A tryptophan, flanked by an arginine and a methionine on the same helix, marks the binding site on this putative response regulator from Cyanophyceae. Neighbouring loops complete the surface, and an 80-residue minibinder lies against it, mainly through its second helix. Nothing here is tested at the bench: the structures and all changes in binding are a model's predictions.

Target sequence: MSLSKKVLIVDDQARWRTMFKTLLGKMDLPLTISESDSIESASQLLKETTFDLAILDLRLVDEENQNLDGLVLLRNIKKKCPETKVILATAYPSKLQEQRKEADAFILKVPDEGMFDIKQFHENVKRLV

Starting binder, the first baseline: QTRREKLKEEIRKYAKEVKKKAKKKGNKEAYEDVTFLALALELIIDDADDSDDDDDDDEEKLQQLLSQVEDILKEIDAAQ

Predicted complex (target, then binder):
Amino acid sequence: MSLSKKVLIVDDQARWRTMFKTLLGKMDLPLTISESDSIESASQLLKETTFDLAILDLRLVDEENQNLDGLVLLRNIKKKCPETKVILATAYPSKLQEQRKEADAFILKVPDEGMFDIKQFHENVKRLV
Amino acid sequence: QTRREKLKEEIRKYAKEVKKKAKKKGNKEAYEDVTFLALALELIIDDADDSDDDDDDDEEKLQQLLSQVEDILKEIDAAQ
């Protein structure tokens, strides 16, 4: 039994995966972090490891050919890994109002005004791990 | 010290200006990029304030951030 909590970061942008790791590292929590850049690699990791928390990027930049894979992954986690909590992270909140209710928390990566809410991010992680 | 403080202030001012320009032109990618860089800046600042370690690495990181913000501005201006 590990004292650390296991966190999975799923985001196709390496800079955002690194940013989330940095933000998590500033917390006084024993966390073990795994990364994935795709639905396929995330699904593989989820078969191999039970995670306490998943941070998923939902990219809905373009409704045509929009990347909906993040929603599919969220729903698969809730169905097959019900103990895993999910934070949705997105740049485009206006198109996800109904979908936000399916996750345990929702974070704006790019708010319309101001800056990324580090305090909100930390409070959500602390609450859910 | 004073050099780092001037660099921090310059980057914050420049990032704010570039964010405004990107938003005015509807350049969502540039807006996202500058927002990310502003977050990275705040993490560098927060880390330096809590550390007794040498700050030379932080200054190099700050100069890299400034260069990235300048590059974004060039891309916004070129995309007219």

Mutations are always in the binder, and the residues they contact belong to the target.

## Candidate 1: Asp33 and Phe36

Aspartate 33 to methionine removes a salt bridge with Arg15, while phenylalanine 36 to leucine replaces a ring resting on Arg15, Trp16 and Met19. Computed binding drops sharply, and no reliable placement emerges. Losing a charge pair and an aromatic surface together may leave this helix poorly anchored.

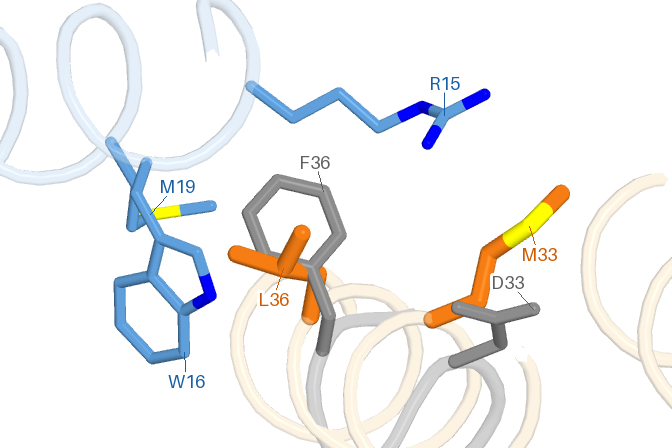
Positions 33 and 36, mutated to methionine and leucine, beside target Arg15, Trp16 and Met19, with old side chains gray, new ones orange and target residues blue. Dashes in these pictures mark polar contacts in a single prediction; the description keeps to bonds found in a majority of the models.

## Candidate 2: Tyr31 and Thr35

Tyrosine 31 to leucine and threonine 35 to alanine change residues lying against Val110; the tyrosine also hydrogen-bonds to the Asp112 backbone. Predicted binding is stronger, and both mutations enter the baseline. Ala35 keeps its contact, while Leu31 only grazes Val110. Smaller side chains may seat the helix more comfortably against this loop.

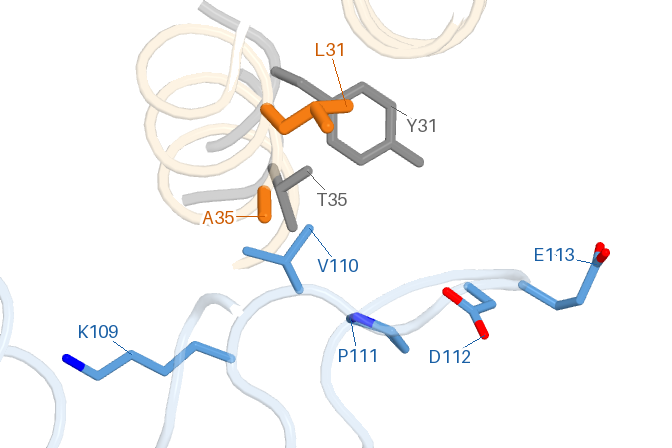
Tyrosine 31 to leucine and threonine 35 to alanine, by target Val110 and Asp112.

## Candidate 3: Glu32 and Leu43

Glutamate 32 to alanine trims a residue that hydrogen-bonds to Gln13 and Trp16 and touches Ala91 and Val110. Leucine 43 to isoleucine reshapes one against Met19, Thr22, Leu23 and Lys26. The pair ranks worse. Ile43 gives up only Thr22, whereas Ala32 loses the hydrogen bonds, plausibly the greater cost.

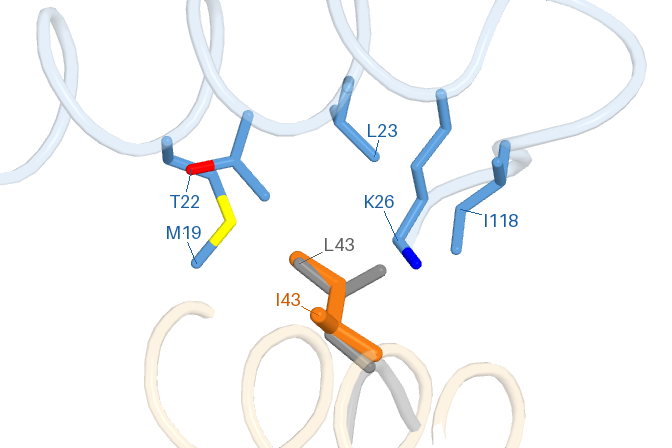
Leucine 43 to isoleucine, near target Met19, Thr22, Leu23 and Lys26.

## Candidate 4: Glu29 and Phe36

Glutamate 29 to alanine shortens a side chain brushing Tyr92, and phenylalanine 36 to tyrosine adds a hydroxyl to the ring against Arg15, Trp16 and Met19. Computed binding goes down. Ala29 falls out of contact and Tyr36 keeps the same partners, but binder Lys28 and Glu32 lose hydrogen bonds to Tyr92 and Trp16, suggesting the helix shifts.

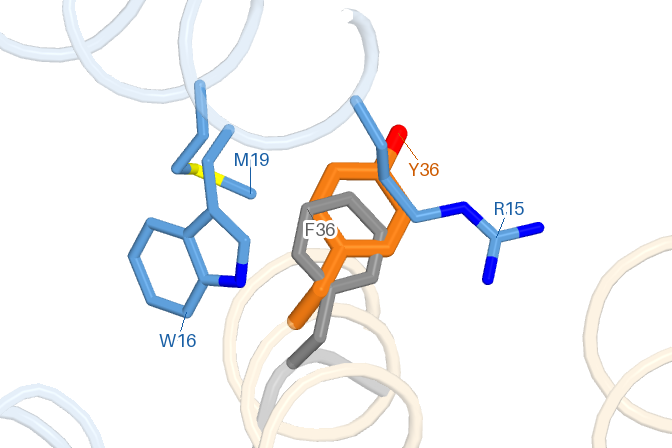
Phenylalanine 36 to tyrosine, against target Arg15, Trp16 and Met19.

## Candidate 5: Ala40

Alanine 40 to serine alters a residue just within reach of Met19. Predicted binding is essentially unchanged, so the baseline stands. Ser40 makes the same faint contact, apparently too peripheral for a hydroxyl to matter.

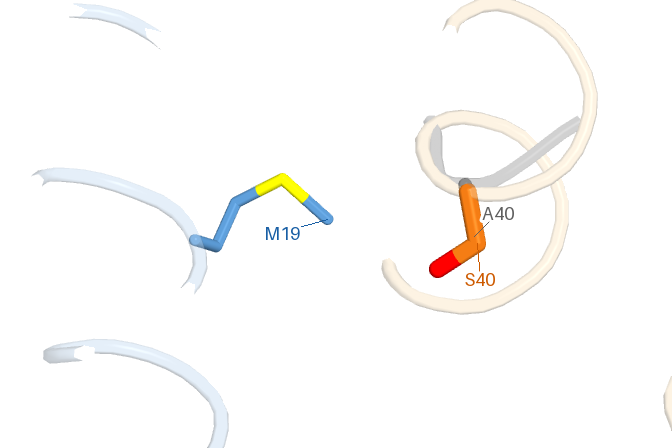
Alanine 40 to serine, beside target Met19.

## Candidate 6: Lys19 and Ala35

Lysine 19 to glutamate reverses the charge of a first-helix residue that hydrogen-bonds to the Pro111 and Gly114 backbone. Alanine 35 to glutamate enlarges one against Val110. This ranks far worse, with no trustworthy binding mode. Glutamate cannot donate those hydrogen bonds, and a carboxylate probably fits poorly against valine.

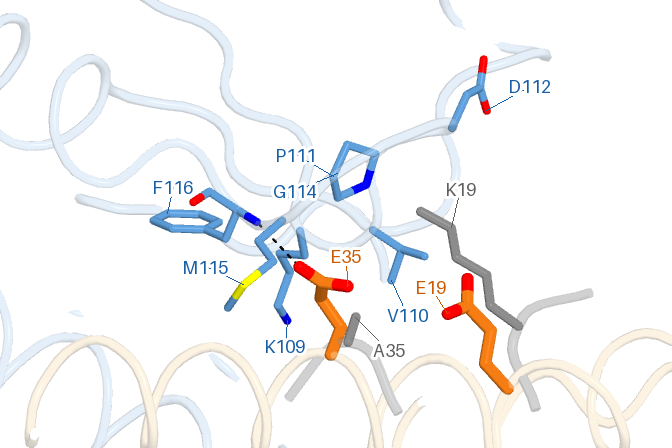
Lysine 19 and alanine 35 to glutamate, by the target loop carrying Val110, Pro111 and Gly114.

## Candidate 7: Lys23 and Phe36

Lysine 23 to tyrosine changes a residue skimming Asp112; phenylalanine 36 to valine shrinks the one on Arg15, Trp16 and Met19. The combination is predicted to diminish binding. Tyr23 finds no lasting partner. Val36 retains its neighbours but presumably covers them less well, and binder Glu32 loses its hold on Trp16 and Val110.

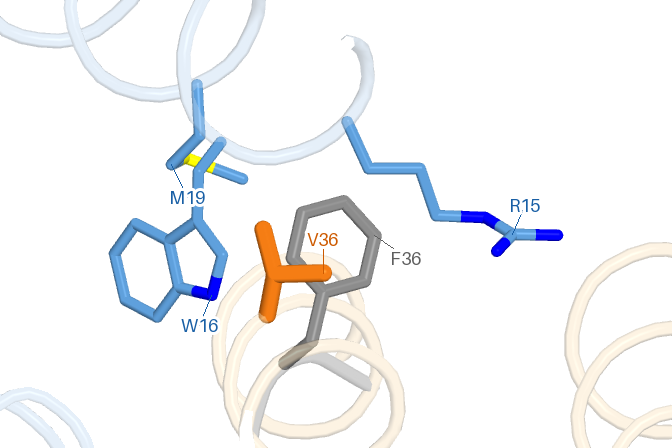
Phenylalanine 36 to valine, facing target Arg15, Trp16 and Met19.

## Candidate 8: Asn27

Asparagine 27 to leucine falls in the loop before the second helix, with no persistent target contact. Predicted binding is much weaker. Leu27 also stays clear, but binder Lys28 loses its backbone hydrogen bond to Tyr92, and Glu32 its contact with Val110. Asparagine often stabilizes turns and helix starts, so the effect is probably indirect.

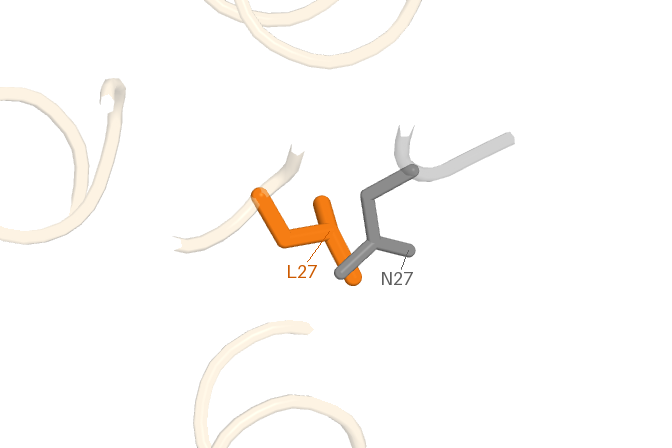
Asparagine 27 to leucine, with the old binder laid onto the new pose and no target residue near enough to draw.

## Candidate 9: Glu42 and Asp46

Glutamate 42 to glutamine neutralizes a residue against Met115, and aspartate 46 to isoleucine removes a salt bridge with Lys26. Computed binding goes up, making this the baseline. Gln42 keeps Met115, adds Ile118 and hydrogen-bonds to the Phe116 backbone, while Ile46 lightly touches Ile118. Uncharged side chains likely suit this hydrophobic patch.

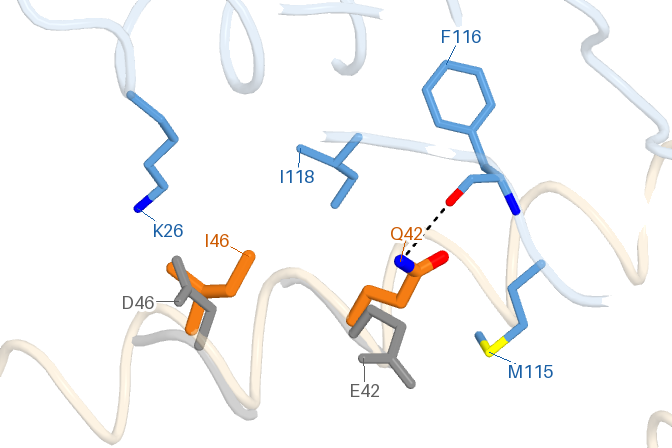
Glutamate 42 to glutamine and aspartate 46 to isoleucine, with target Lys26, Met115, Phe116 and Ile118.

## Candidate 10: Lys19 and Glu32

Lysine 19 to leucine replaces a residue now loosely touching Pro111 through Gly114. Glutamate 32 to tryptophan replaces one hydrogen-bonded to Gln13 and Trp16 and now salt-bridged to Arg59. The candidate ranks far worse and cannot be placed with confidence. A bulky indole probably cannot satisfy that polar pocket, though Leu19 may contribute.

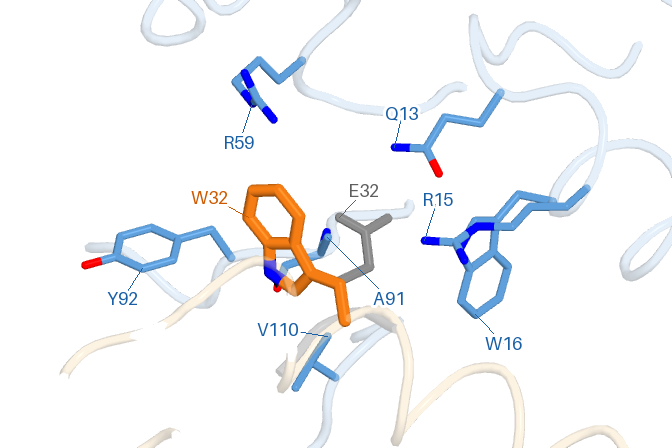
Glutamate 32 to tryptophan, among target Gln13, Trp16, Arg59 and Val110.

## Candidate 11: Lys19 and Leu43

Lysine 19 to glutamate, at the edge of the Pro111 to Gly114 loop, accompanies leucine 43 to aspartate, against Met19, Thr22, Leu23 and Lys26. Predicted binding is weaker. Asp43 trades its nonpolar contacts for a salt bridge with Lys26, and Glu19 brushes the like-charged Asp112. Either could be responsible.

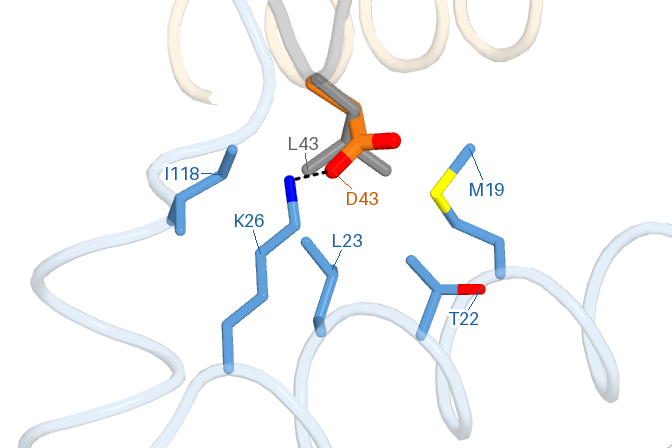
Leucine 43 to aspartate, near target Met19, Leu23 and Lys26.

## Candidate 12: Lys19

Lysine 19 to arginine keeps a positive charge where the lysine skirts Pro111, Asp112, Glu113 and Gly114. It is predicted to boost binding and joins the baseline. Arg19 holds no consistent contact here, so contacts do not explain the gain; longer-range attraction to the acidic loop is one possibility.

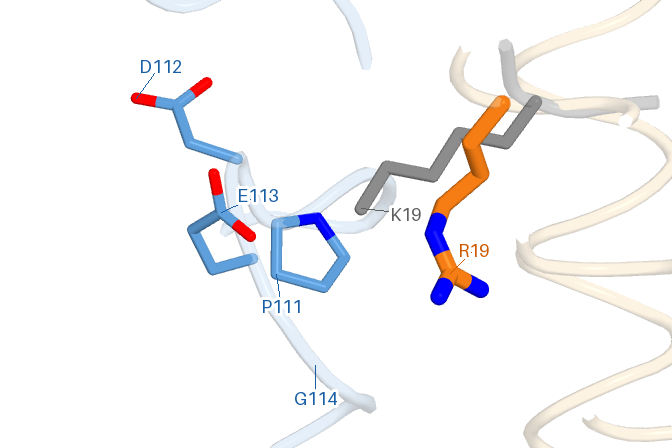
Lysine 19 to arginine, alongside target Pro111, Asp112, Glu113 and Gly114.

## Candidate 13: Asp33 and Phe36

Aspartate 33 to asparagine neutralizes the partner of Arg15, and phenylalanine 36 to methionine replaces the ring on Arg15, Trp16 and Met19. Computed binding falls steeply. Met36 keeps those neighbours, but Asn33 only glances off Gln13 and Arg15, and binder Glu32 loses Trp16 and Val110. An amide seems a poor substitute for the charge.

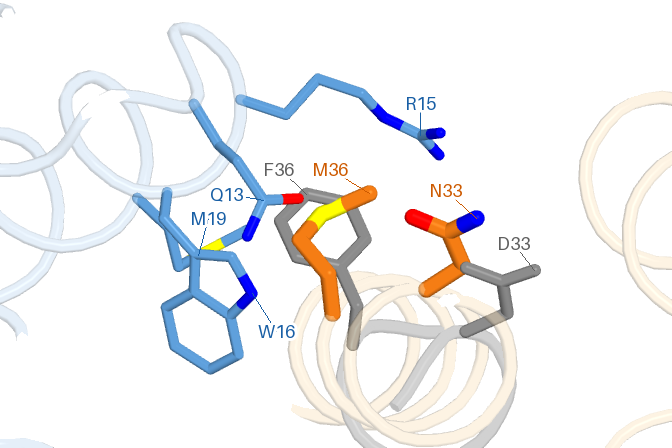
Aspartate 33 to asparagine and phenylalanine 36 to methionine, with target Gln13, Arg15, Trp16 and Met19.

## Candidate 14: Asp33 and Asp47

Aspartate 33 to arginine and aspartate 47 to leucine remove salt bridges with Arg15 and Lys26, respectively. Predicted binding is far weaker. Leu47 rests against Lys26, which now pairs with binder Asp50. Arg33 scarcely meets Arg15 and probably repels it, making that the likelier cause.

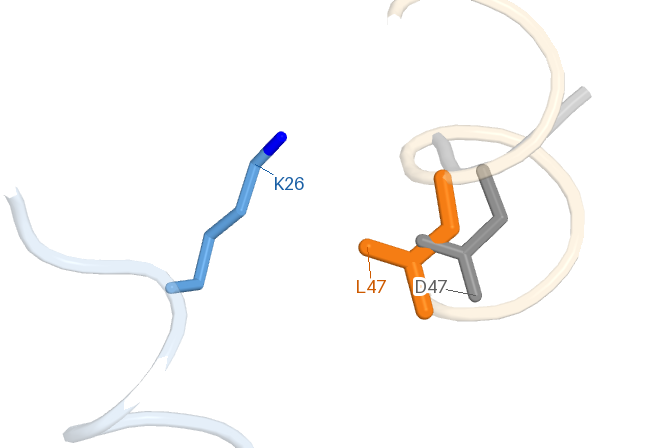
Aspartate 47 to leucine, beside target Lys26.

## Candidate 15: Phe36 and Ala38

Phenylalanine 36 to methionine, against Arg15, Trp16 and Met19, comes with alanine 38 to glutamate, at the fringe of Met115. This ranks worse. Met36 preserves its contacts and Glu38 lies against Met115, perhaps an awkward place for a charge. The loss is milder than when Met36 accompanied Asn33, hinting that Asp33 matters in its own right.

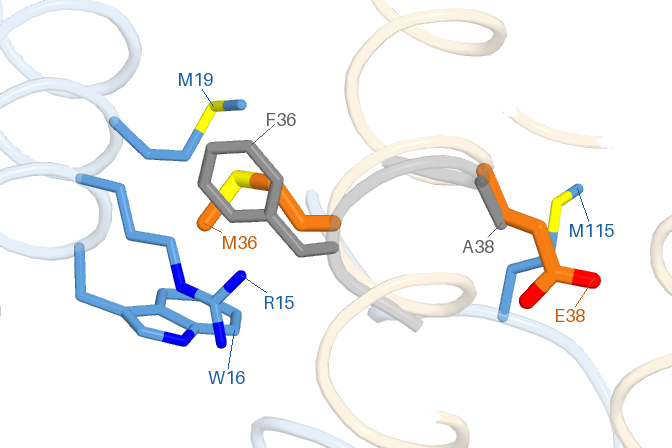
Phenylalanine 36 to methionine and alanine 38 to glutamate, with target Arg15, Trp16, Met19 and Met115.

## Candidate 16: Ala38 and Leu43

Alanine 38 to threonine enlarges a residue grazing Met115, while leucine 43 to valine shortens one spanning Met19, Thr22, Leu23 and Lys26. Computed binding rises, and the baseline takes both. Thr38 brushes Gly114 and Met115, and Val43 keeps only Met19. These sparse contacts offer no clear explanation, and neither mutation can be credited alone.

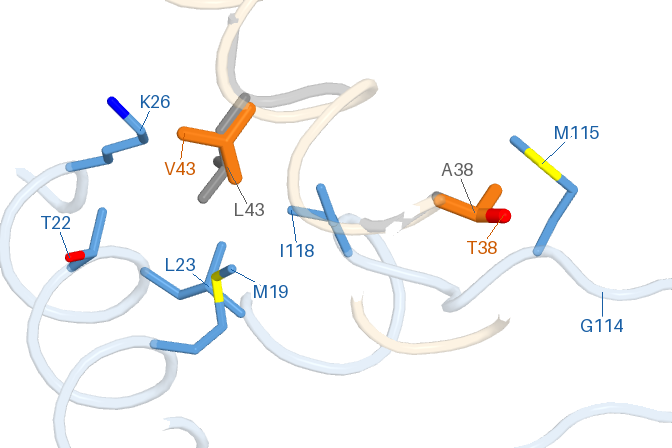
Alanine 38 to threonine and leucine 43 to valine, with target Met19, Leu23, Gly114 and Met115.

## Candidate 17: Lys28 and Asp53

Lysine 28 to proline changes a residue against Tyr92; aspartate 53 to isoleucine changes a loop residue without a regular target partner. The pair ranks about the same and is not kept. Pro28 still meets Tyr92 and Ile53 stays clear, though binder Glu32 loses its Arg59 salt bridge. Proline is probably tolerated because it sits at the helix start.

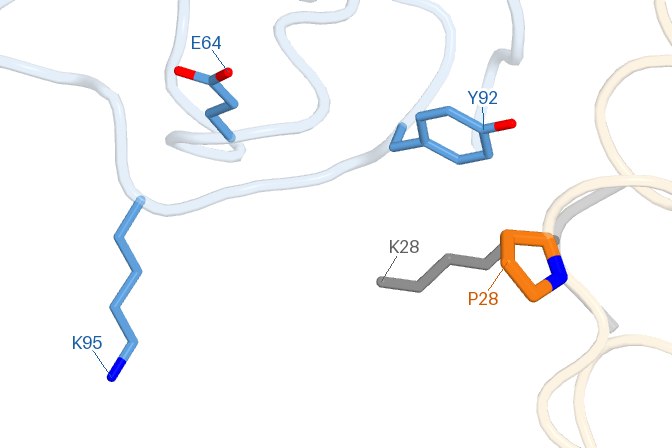
Lysine 28 to proline, near target Glu64, Tyr92 and Lys95.

## The final design

Candidate 16 is the best overall, ranking far better than the start, with a confidently predicted interface. It carries Arg19, Leu31, Ala35, Thr38, Gln42, Val43 and Ile46.

Final binder: QTRREKLKEEIRKYAKEVRKKAKKKGNKEALEDVAFLTLALQVIIIDADDSDDDDDDDEEKLQQLLSQVEDILKEIDAAQ

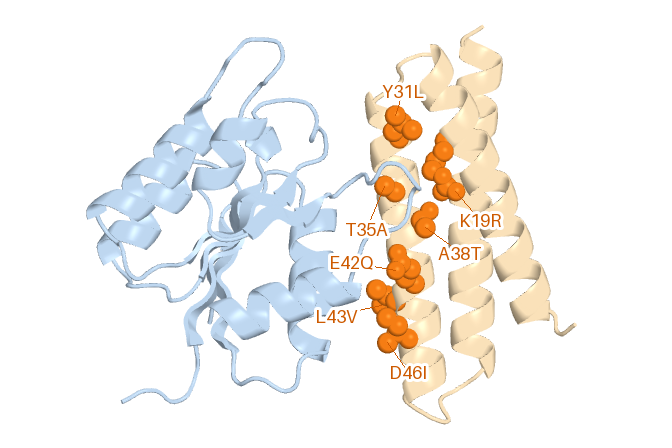
The final complex, target pale blue and binder pale orange, with side chains that differ from the start as orange spheres.

## What this target wants

The predictions favor a helix anchored by Glu32, reaching target Gln13, Trp16 and Arg59; Asp33, paired with target Arg15; and Phe36, lying on target Arg15, Trp16 and Met19. Every candidate altering these positions ranks worse, though always with a second mutation present. Binder Leu39, never varied, adds hydrophobic contact with target Trp16, Met19, Phe116 and Ile118.

Around this core, the favored binder has a small residue at 35 against target Val110, a neutral amide at 42 for the target's Phe116 backbone, and nonpolar side chains at 43 and 46, with Asp47 pairing with target Lys26. Arginine is preferred at 19, where it ends up against target Gly114. The predictions argue against acidic residues at binder positions 19, 35, 38 and 43, against losing the negative charge at 32 or 33, and against leucine in place of Asn27, even though that residue makes no lasting contact with the target.